Q: The target is the pyrophosphatase PpaX from Piscirickettsia.

Target sequence: MTPTLFFDFDGTLADSFNTAISIINILADQYHFQSIQQDDIAIFKQQSLGKTLKRLGIKWYQLPQIIISARQLFNQKLQEVPTFHYWLPILKQLHQKNVQLIILSSNSEDNIQAFLTQHQWQPYFKQIIAGSSLFGKARLIHKTCNQYNINPKHAYYIGDEARDIKAAKQLQMTSIAVSWGFQCPEFLQQYQPDYLIHHPEKLLEILGIQPV

Starting minibinder sequence: MSYTIQITRFGDVTVLAVKVKNGDNIVVLKVSKIGDETLVLSKSNREPRPTKLFEARSEEELKRKLREAYEKYKDISQDKELAKGIEVALEIL

This is the structural model for those sequences.
Amino acid sequence: MTPTLFFDFDGTLADSFNTAISIINILADQYHFQSIQQDDIAIFKQQSLGKTLKRLGIKWYQLPQIIISARQLFNQKLQEVPTFHYWLPILKQLHQKNVQLIILSSNSEDNIQAFLTQHQWQPYFKQIIAGSSLFGKARLIHKTCNQYNINPKHAYYIGDEARDIKAAKQLQMTSIAVSWGFQCPEFLQQYQPDYLIHHPEKLLEILGIQPV
Amino acid sequence: MSYTIQITRFGDVTVLAVKVKNGDNIVVLKVSKIGDETLVLSKSNREPRPTKLFEARSEEELKRKLREAYEKYKDISQDKELAKGIEVALEIL
């Protein structure tokens, strides 16, 4: 049975945390809320973005526009976002073993395709699932699984946030939390992922693929 | 009367915005999911600040309160753009 890996993009494949912090601080000046200080970063990796934004003194009537502006700024800066440099050999090996690789992202498909092309990753991903819904990362994944006849019990979801672990569990997929993204491993462990990994090479081990 | 729909996500916060235009009148309905909570705001270009319509803690509560708000505003002439925005949000959800 061919395994399928669903990847979150930001904080998992794209090293975008510092870019996100920079954007929030630009908006803090514009909207007059508290900027994120270096000493705050460890705290913010132990909680959700929504909780972080409330801690910064964002007023309830400002929050929706701040989120819209943050996404717009982030999309403009995507070309400047680095990648985790060790992904390419792992993606190549997974692809050579016929593992299906799918990206799930709130970003546009065009922007994700540009990122993949810039880093020479485009041949290794079968599908980009771009989009957002109010109630549903899990709903979007479920729709994708039905459309492509993917059995969730043979699928893995790789992500850097607690919501990725929750979505995987809701769909009875194997959850693989990564330690290098937006949320720290101590926080992620509270959500009981099936695996917590510190290097992408561990994906090969989990799938029983001999590393080269 | 025309409308546009935009869904924006950053982190675990998602915003559904329905912008309704009727001549010079513009009303934007924003439904924001913040963790487990949902916040519904409206902003008219005829008013200086947004109005909080309600909060909800589940999809079912959100839909119920949206239906209640629709019934409240649908027959009020100065609120027909808001009522349209609520109707569109209900169709999306």
């Amino acid at each position: 049975m061919t395994p399928t890996l669903f990847f979150d993009f930001d904080g998992t494949l794209a090293d975008s945390f510092n870019t996100a912090i920079s954007i929030i601080n630009i908006l803090a000046d514009q909207y007059h809320f508290q900027s994120i200080q270096q000493d705050d970063i460890a705290i913010f990796k132990q909680q959700s973005l929504g909780k972080t934004l409330k801690r910064l003194g964002i007023k309830w009537y400002q929050l929706p526009q701040i989120i819209i502006s943050a996404r717009q700024l982030f999309n403009q800066k995507l070309q400047e976002v680095p990648t985790f440099h060790y992904w390419l050999p792992i993606l190549k090996q997974l692809h050579q073993k016929n593992v299906q690789l799918i990206i799930l992202s709130s970003n546009s498909e065009d922007n994700i395709q540009a990122f993949l092309t810039q880093h020479q990753w485009q041949p290794y991903f079968k599908q980009i699932i771009a989009g957002s819904s109010l109630f549903g990362k899990a709903r979007l994944i479920h729709k994708t699984c039905n459309q492509y006849n993917i059995n969730p019990k043979h699928a893995y979801y790789i992500g850097d946030e607690a919501r990725d672990i929750k979505a995987a569990k809701q769909l009875q997929m194997t959850s693989i939390a990564v330690s290098w993204g937006f949320q720290c491993p101590e926080f992620l462990q509270q959500y009981q992922p099936d695996y917590l990994i510190h290097h992408p090479e561990k994906l090969l081990e989990i799938l029983g693929i001999q590393p080269v | 009367m025309s409308y546009t729909i935009q869904i924006t996500r950053f982190g675990d916060v998602t915003v559904l915005a329905v912008k309704v235009k009727n001549g010079d009148n513009i009303v934007v309905l924003k439904v924001s999911k913040i963790g487990d909570e949902t916040l519904v705001l409206s902003k008219s270009n005829r008013e200086p600040r947004p109005t909080k319509l309600f909060e909800a803690r589940s999809e079912e509560e959100l839909k119920r309160k949206l239906r209640e708000a629709y019934e409240k505003y649908k027959d009020i002439s100065q609120d027909k753009e808001l009522a349209k925005g609520i109707e569109v949000a209900l169709e999306i959800l």

A: All structures and changes in binding described here are computed predictions, not measurements.

Q: What does G11Q do to the starting binder?

A: Predicted binding is greatly reduced. The binder's G11 sits in a loop, where its backbone hydrogen-bonds to the target's R163. The glutamine design has no reliable pose, so the cause is uncertain, but this loop may need glycine's small size or backbone freedom.

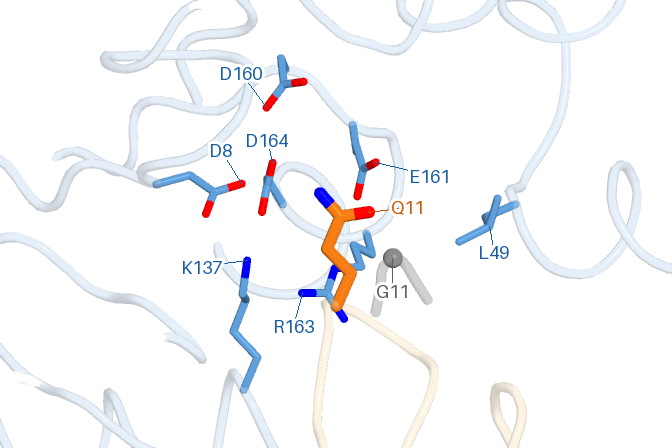
G11Q overlaid on the earlier pose near target L49, E161 and R163, with the old residue gray, the new one orange and target residues blue. In every panel, a dashed line is a polar contact in that particular model; the text counts only contacts that most of the models share.

Q: What about K52M, in the binder's fifth strand?

A: It is predicted to weaken binding sharply. Lysine rests against the target's W60, whereas the methionine design cannot be placed with confidence. Methionine keeps a long side chain, so the lost charge may matter, though the contacts do not show why.

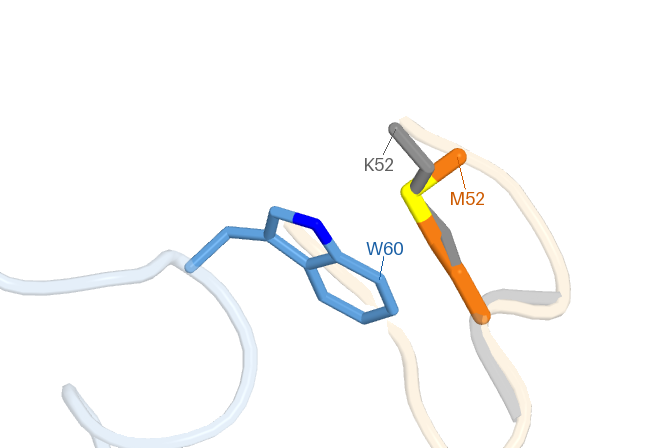
K52M overlaid on the earlier pose beside target W60.

Q: How does E59W fare in the binder's first helix?

A: It underperforms badly in silico. Glutamate touches the target's F135 and forms a salt bridge with its R139. No dependable pose emerges with tryptophan, which cannot form that bridge and may be too bulky here.

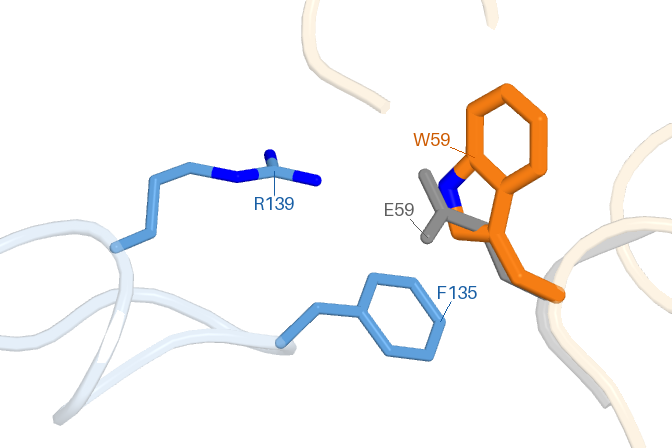
E59W overlaid on the earlier pose near target F135 and R139.

Q: And L41F, in the fourth strand?

A: This mutation is predicted to impair binding severely. Leucine nestles among the target's W60, Y61 and P64. Phenylalanine is also hydrophobic, yet leaves the binder's placement uncertain, perhaps because its rigid ring does not fit.

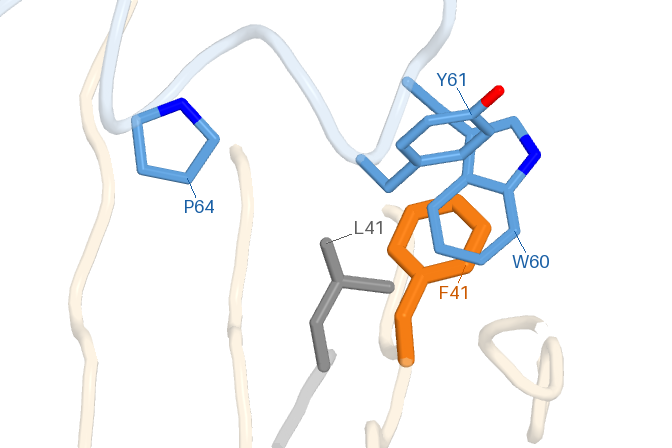
L41F with target W60, Y61 and P64.

Q: What happens with R9E, in the first strand?

A: Predicted binding is improved, and this becomes the working design. Arginine puts a positive charge near the target's R163. Glutamate instead forms a salt bridge with it, which probably explains the gain. It keeps the backbone hydrogen bond to target R71 and the packing against S106, while trading a hydrogen bond to S106 for one to S132. Nearby, binder V13 gains contact with target L49, and binder D12 loses its hydrogen bond to target S48.

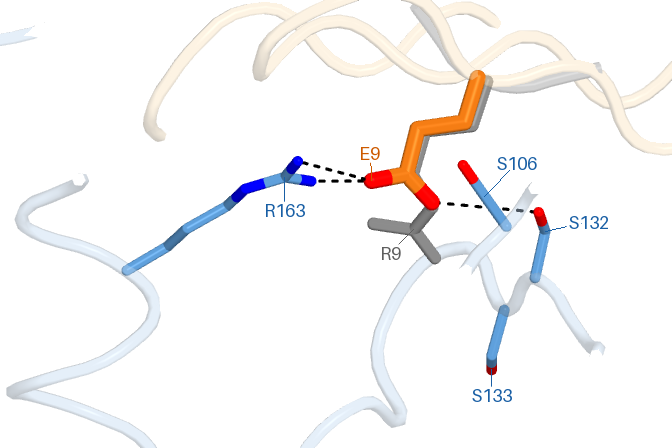
R9E with target S106, S132, S133 and R163.

Q: What does T38Y do in the fourth strand?

A: Predicted binding is essentially unchanged, so threonine stays. Threonine only grazes the target's F135, while tyrosine lies against it. Binder K63 also gains contact with F135, but binder K33 loses it, so the packing may simply be redistributed.

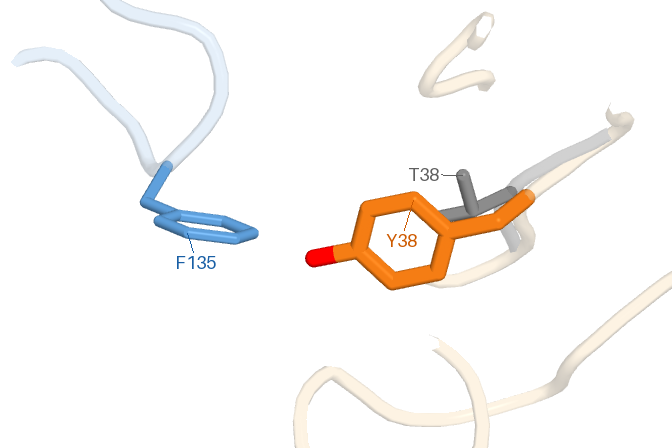
T38Y beside target F135.

Q: How about L93Y, at the binder's C-terminus?

A: Predicted binding falls steeply. Leucine sits against the target's L134 and F135, and the tyrosine design finds no convincing pose. That hydrophobic patch may suit leucine better than a larger ring with a polar tip.

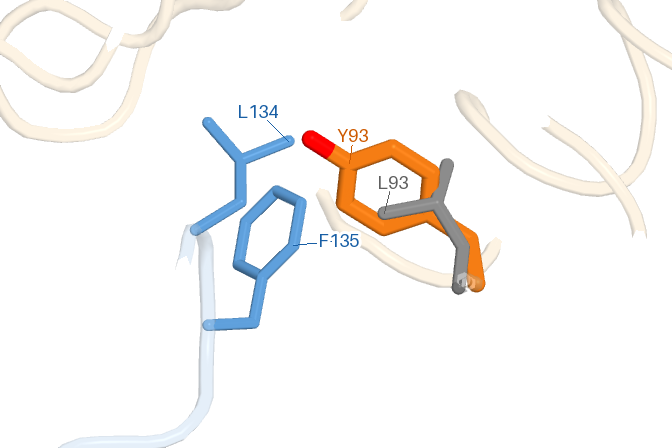
L93Y overlaid on the earlier pose near target L134 and F135.

Q: What does K52Y do?

A: It underperforms the working design by a wide margin in silico. A ring could in principle stack on the target's W60, where lysine lies, but no trustworthy pose supports that. Methionine and tyrosine both fare poorly, suggesting that lysine's charged tip contributes something beyond packing.

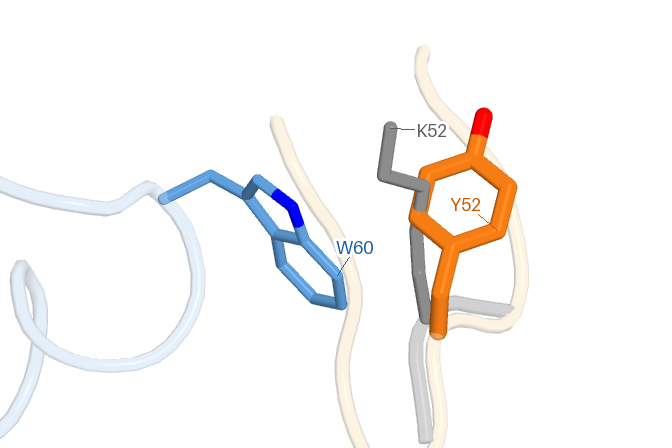
K52Y overlaid on the earlier pose beside target W60.

Q: And T14Y, in the second strand?

A: It is predicted to weaken binding greatly. Threonine contacts the target's L134, while tyrosine leaves the complex poorly defined. There may be room here only for a compact side chain.

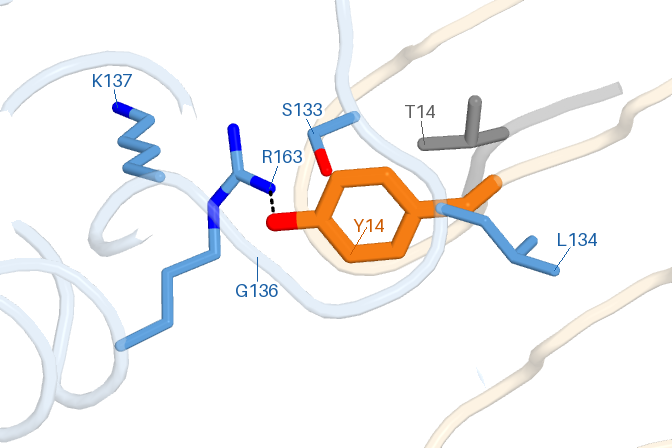
T14Y with target S133, L134, K137 and R163.

Q: What comes of V31I, in the third strand?

A: Predicted binding stays about level, and valine is kept. Both residues touch the target's L134, so the extra carbon seems to add little. Elsewhere, binder D12 regains its hydrogen bond to target S48 and binder I34 meets target K54, while binder V13 loses target L49.

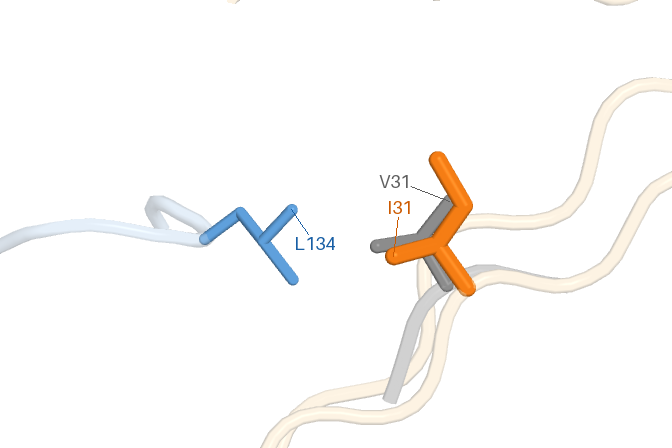
V31I beside target L134.

Q: What does G11Q do now that R9E is present?

A: Predicted binding is again greatly reduced. Glycine's backbone still bonds to the target's R163, and glutamine again yields no reliable pose. The preference for glycine appears to hold with either charge at binder position 9.

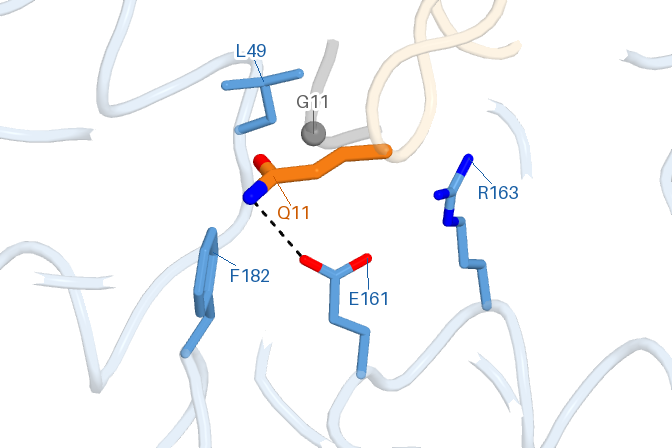
G11Q with target L49, E161, R163 and F182.

Q: How does S32V fare in the third strand?

A: It outperforms the working design in silico and is carried forward with R9E. Serine scarcely reaches the target's P64, whereas valine packs against both L63 and P64. Replacing a hydroxyl with a nonpolar branch probably suits this hydrophobic stretch of target helix, and valine's preference for strands may help too.

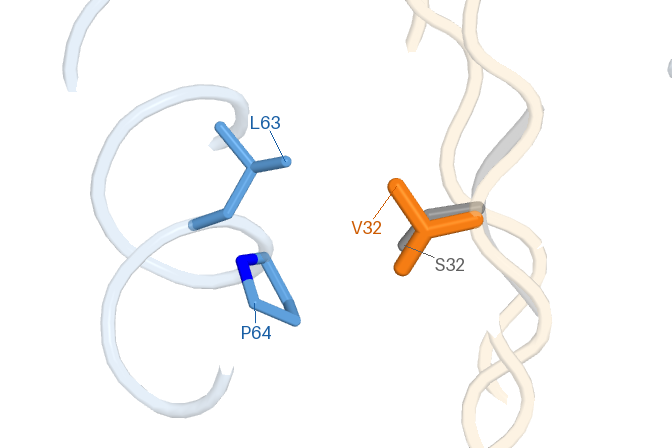
S32V with target L63 and P64.

Q: What about F10I, in the first strand?

A: It is predicted to impair binding. Phenylalanine fills a pocket formed by the target's A20, I24, L49, I67, A70 and F74. Isoleucine keeps L49, I67 and A70 and touches R71, but loses A20, I24 and F74, so it seems too short for the pocket. Binder P50 also loses target Y61, and new contacts from binder E9 to target S106 and S132 apparently do not compensate.

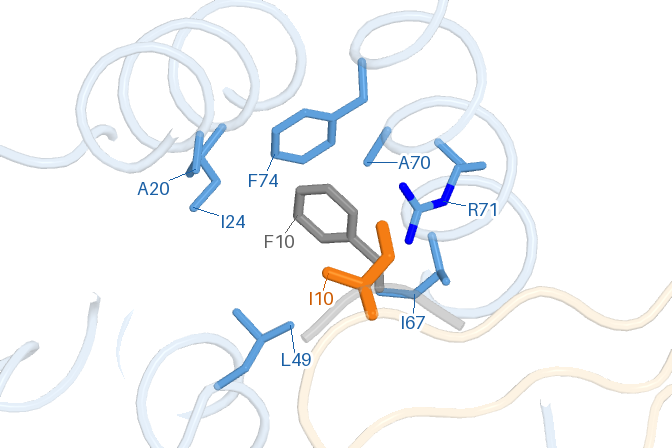
F10I with target A20, I24, L49, I67, A70, R71 and F74.

Q: And V13F, in the second strand?

A: Predicted binding is sharply reduced. In the working design, valine touches the target's I67. Phenylalanine also reaches target L49, G50, L53 and L63, while binder I34 loses target G50. The added contacts do not explain the decline, though the ring may crowd an already snug site.

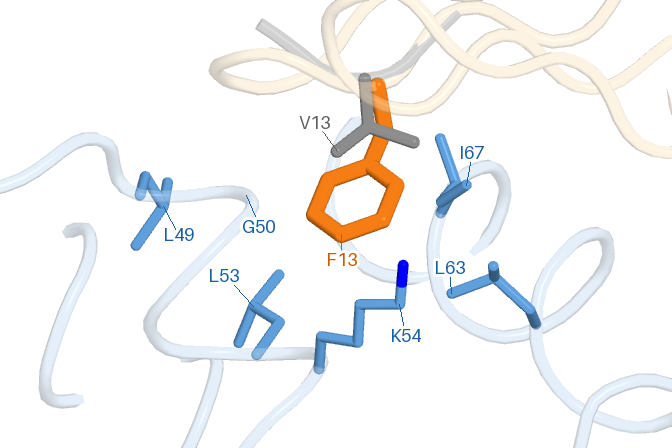
V13F with target L49, G50, L53, L63 and I67.

Q: What does L39F do in the fourth strand?

A: It leaves predicted binding much the same, so leucine stays. Both side chains lie against the target's W60, and phenylalanine also reaches its L63. However, binder V32 loses L63 and binder P50 loses target Y61, which may cancel any benefit.

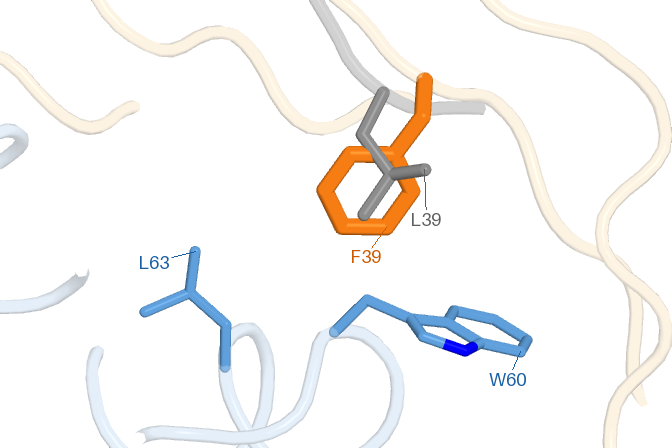
L39F with target W60 and L63.

Q: How about K30Y, in the third strand?

A: It is predicted to strengthen binding and joins R9E and S32V in the working design. Lysine contacts the target's P64. Tyrosine keeps that contact and adds a hydrogen bond to target Q65, while binder R49 comes against target Y61. Lysine also bonds to Q65 in the starting design, so the advantage may be a stiffer side chain that covers the proline while holding its polar tip in place.

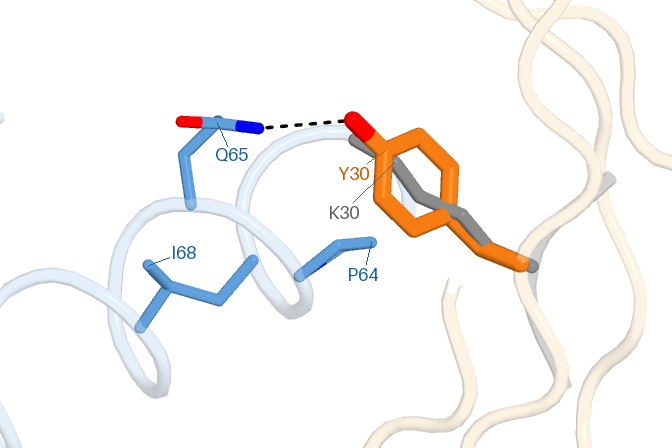
K30Y with target P64, Q65 and I68.

Q: What happens with L41A?

A: Predicted binding is reduced, and leucine is retained. Leucine packs against the target's W60 and P64, whereas alanine only brushes W60. Together with L41F, this suggests that the site needs a medium-sized hydrophobic residue, with alanine too small and phenylalanine too bulky.

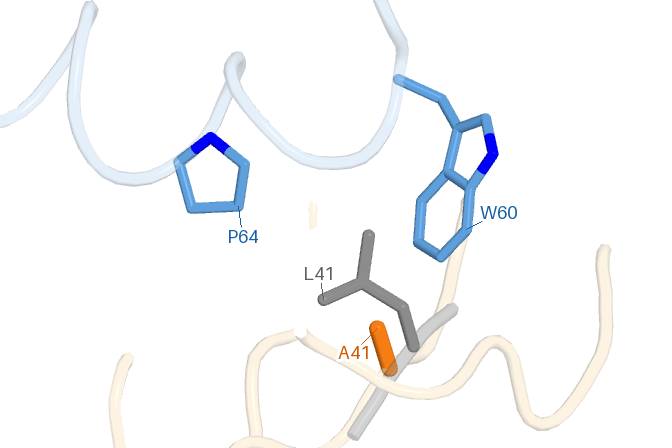
L41A with target W60 and P64.

Q: Which design is best overall?

A: The one carrying R9E, S32V and K30Y. It far outperforms the starting binder in silico, and its interface is predicted with confidence.

Final sequence: MSYTIQITEFGDVTVLAVKVKNGDNIVVLYVVKIGDETLVLSKSNREPRPTKLFEARSEEELKRKLREAYEKYKDISQDKELAKGIEVALEIL

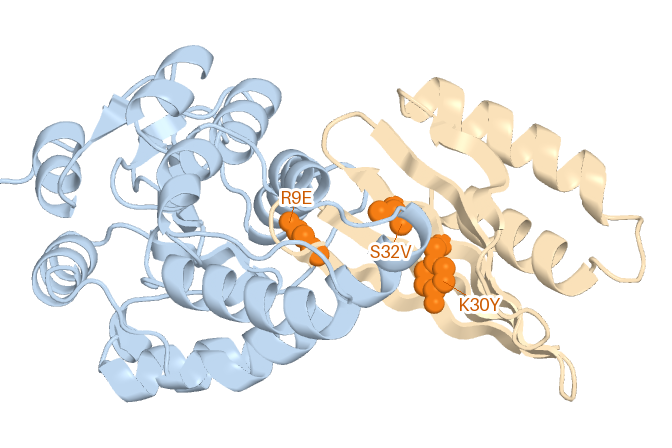
The final complex, with the target pale blue, the binder pale orange and the side chains from R9E, K30Y and S32V as orange spheres.

Q: What does this target want from a binder?

A: The predictions favor well-fitted hydrophobic side chains against the target's helices. That means an aromatic ring at binder position 10 for the pocket around target I67 and F74, valines at 13 and 32, and leucine at 41 against target W60 and P64. Tyrosine at 30 combines packing with a hydrogen bond to target Q65. At the target's L134 and F135 patch, they favor keeping binder T14, E59 and L93.

Near the target's R163, they favor a negative charge at binder position 9 and glycine at 11. Beside target W60, lysine at 52 is preferred to either uncharged replacement.

They argue against a positive charge facing R163, against shrinking binder F10 or L41, and against large aromatics at positions 13, 14, 41, 59 and 93. Extra bulk at 31, 38 or 39 is tolerated but brings no clear predicted gain.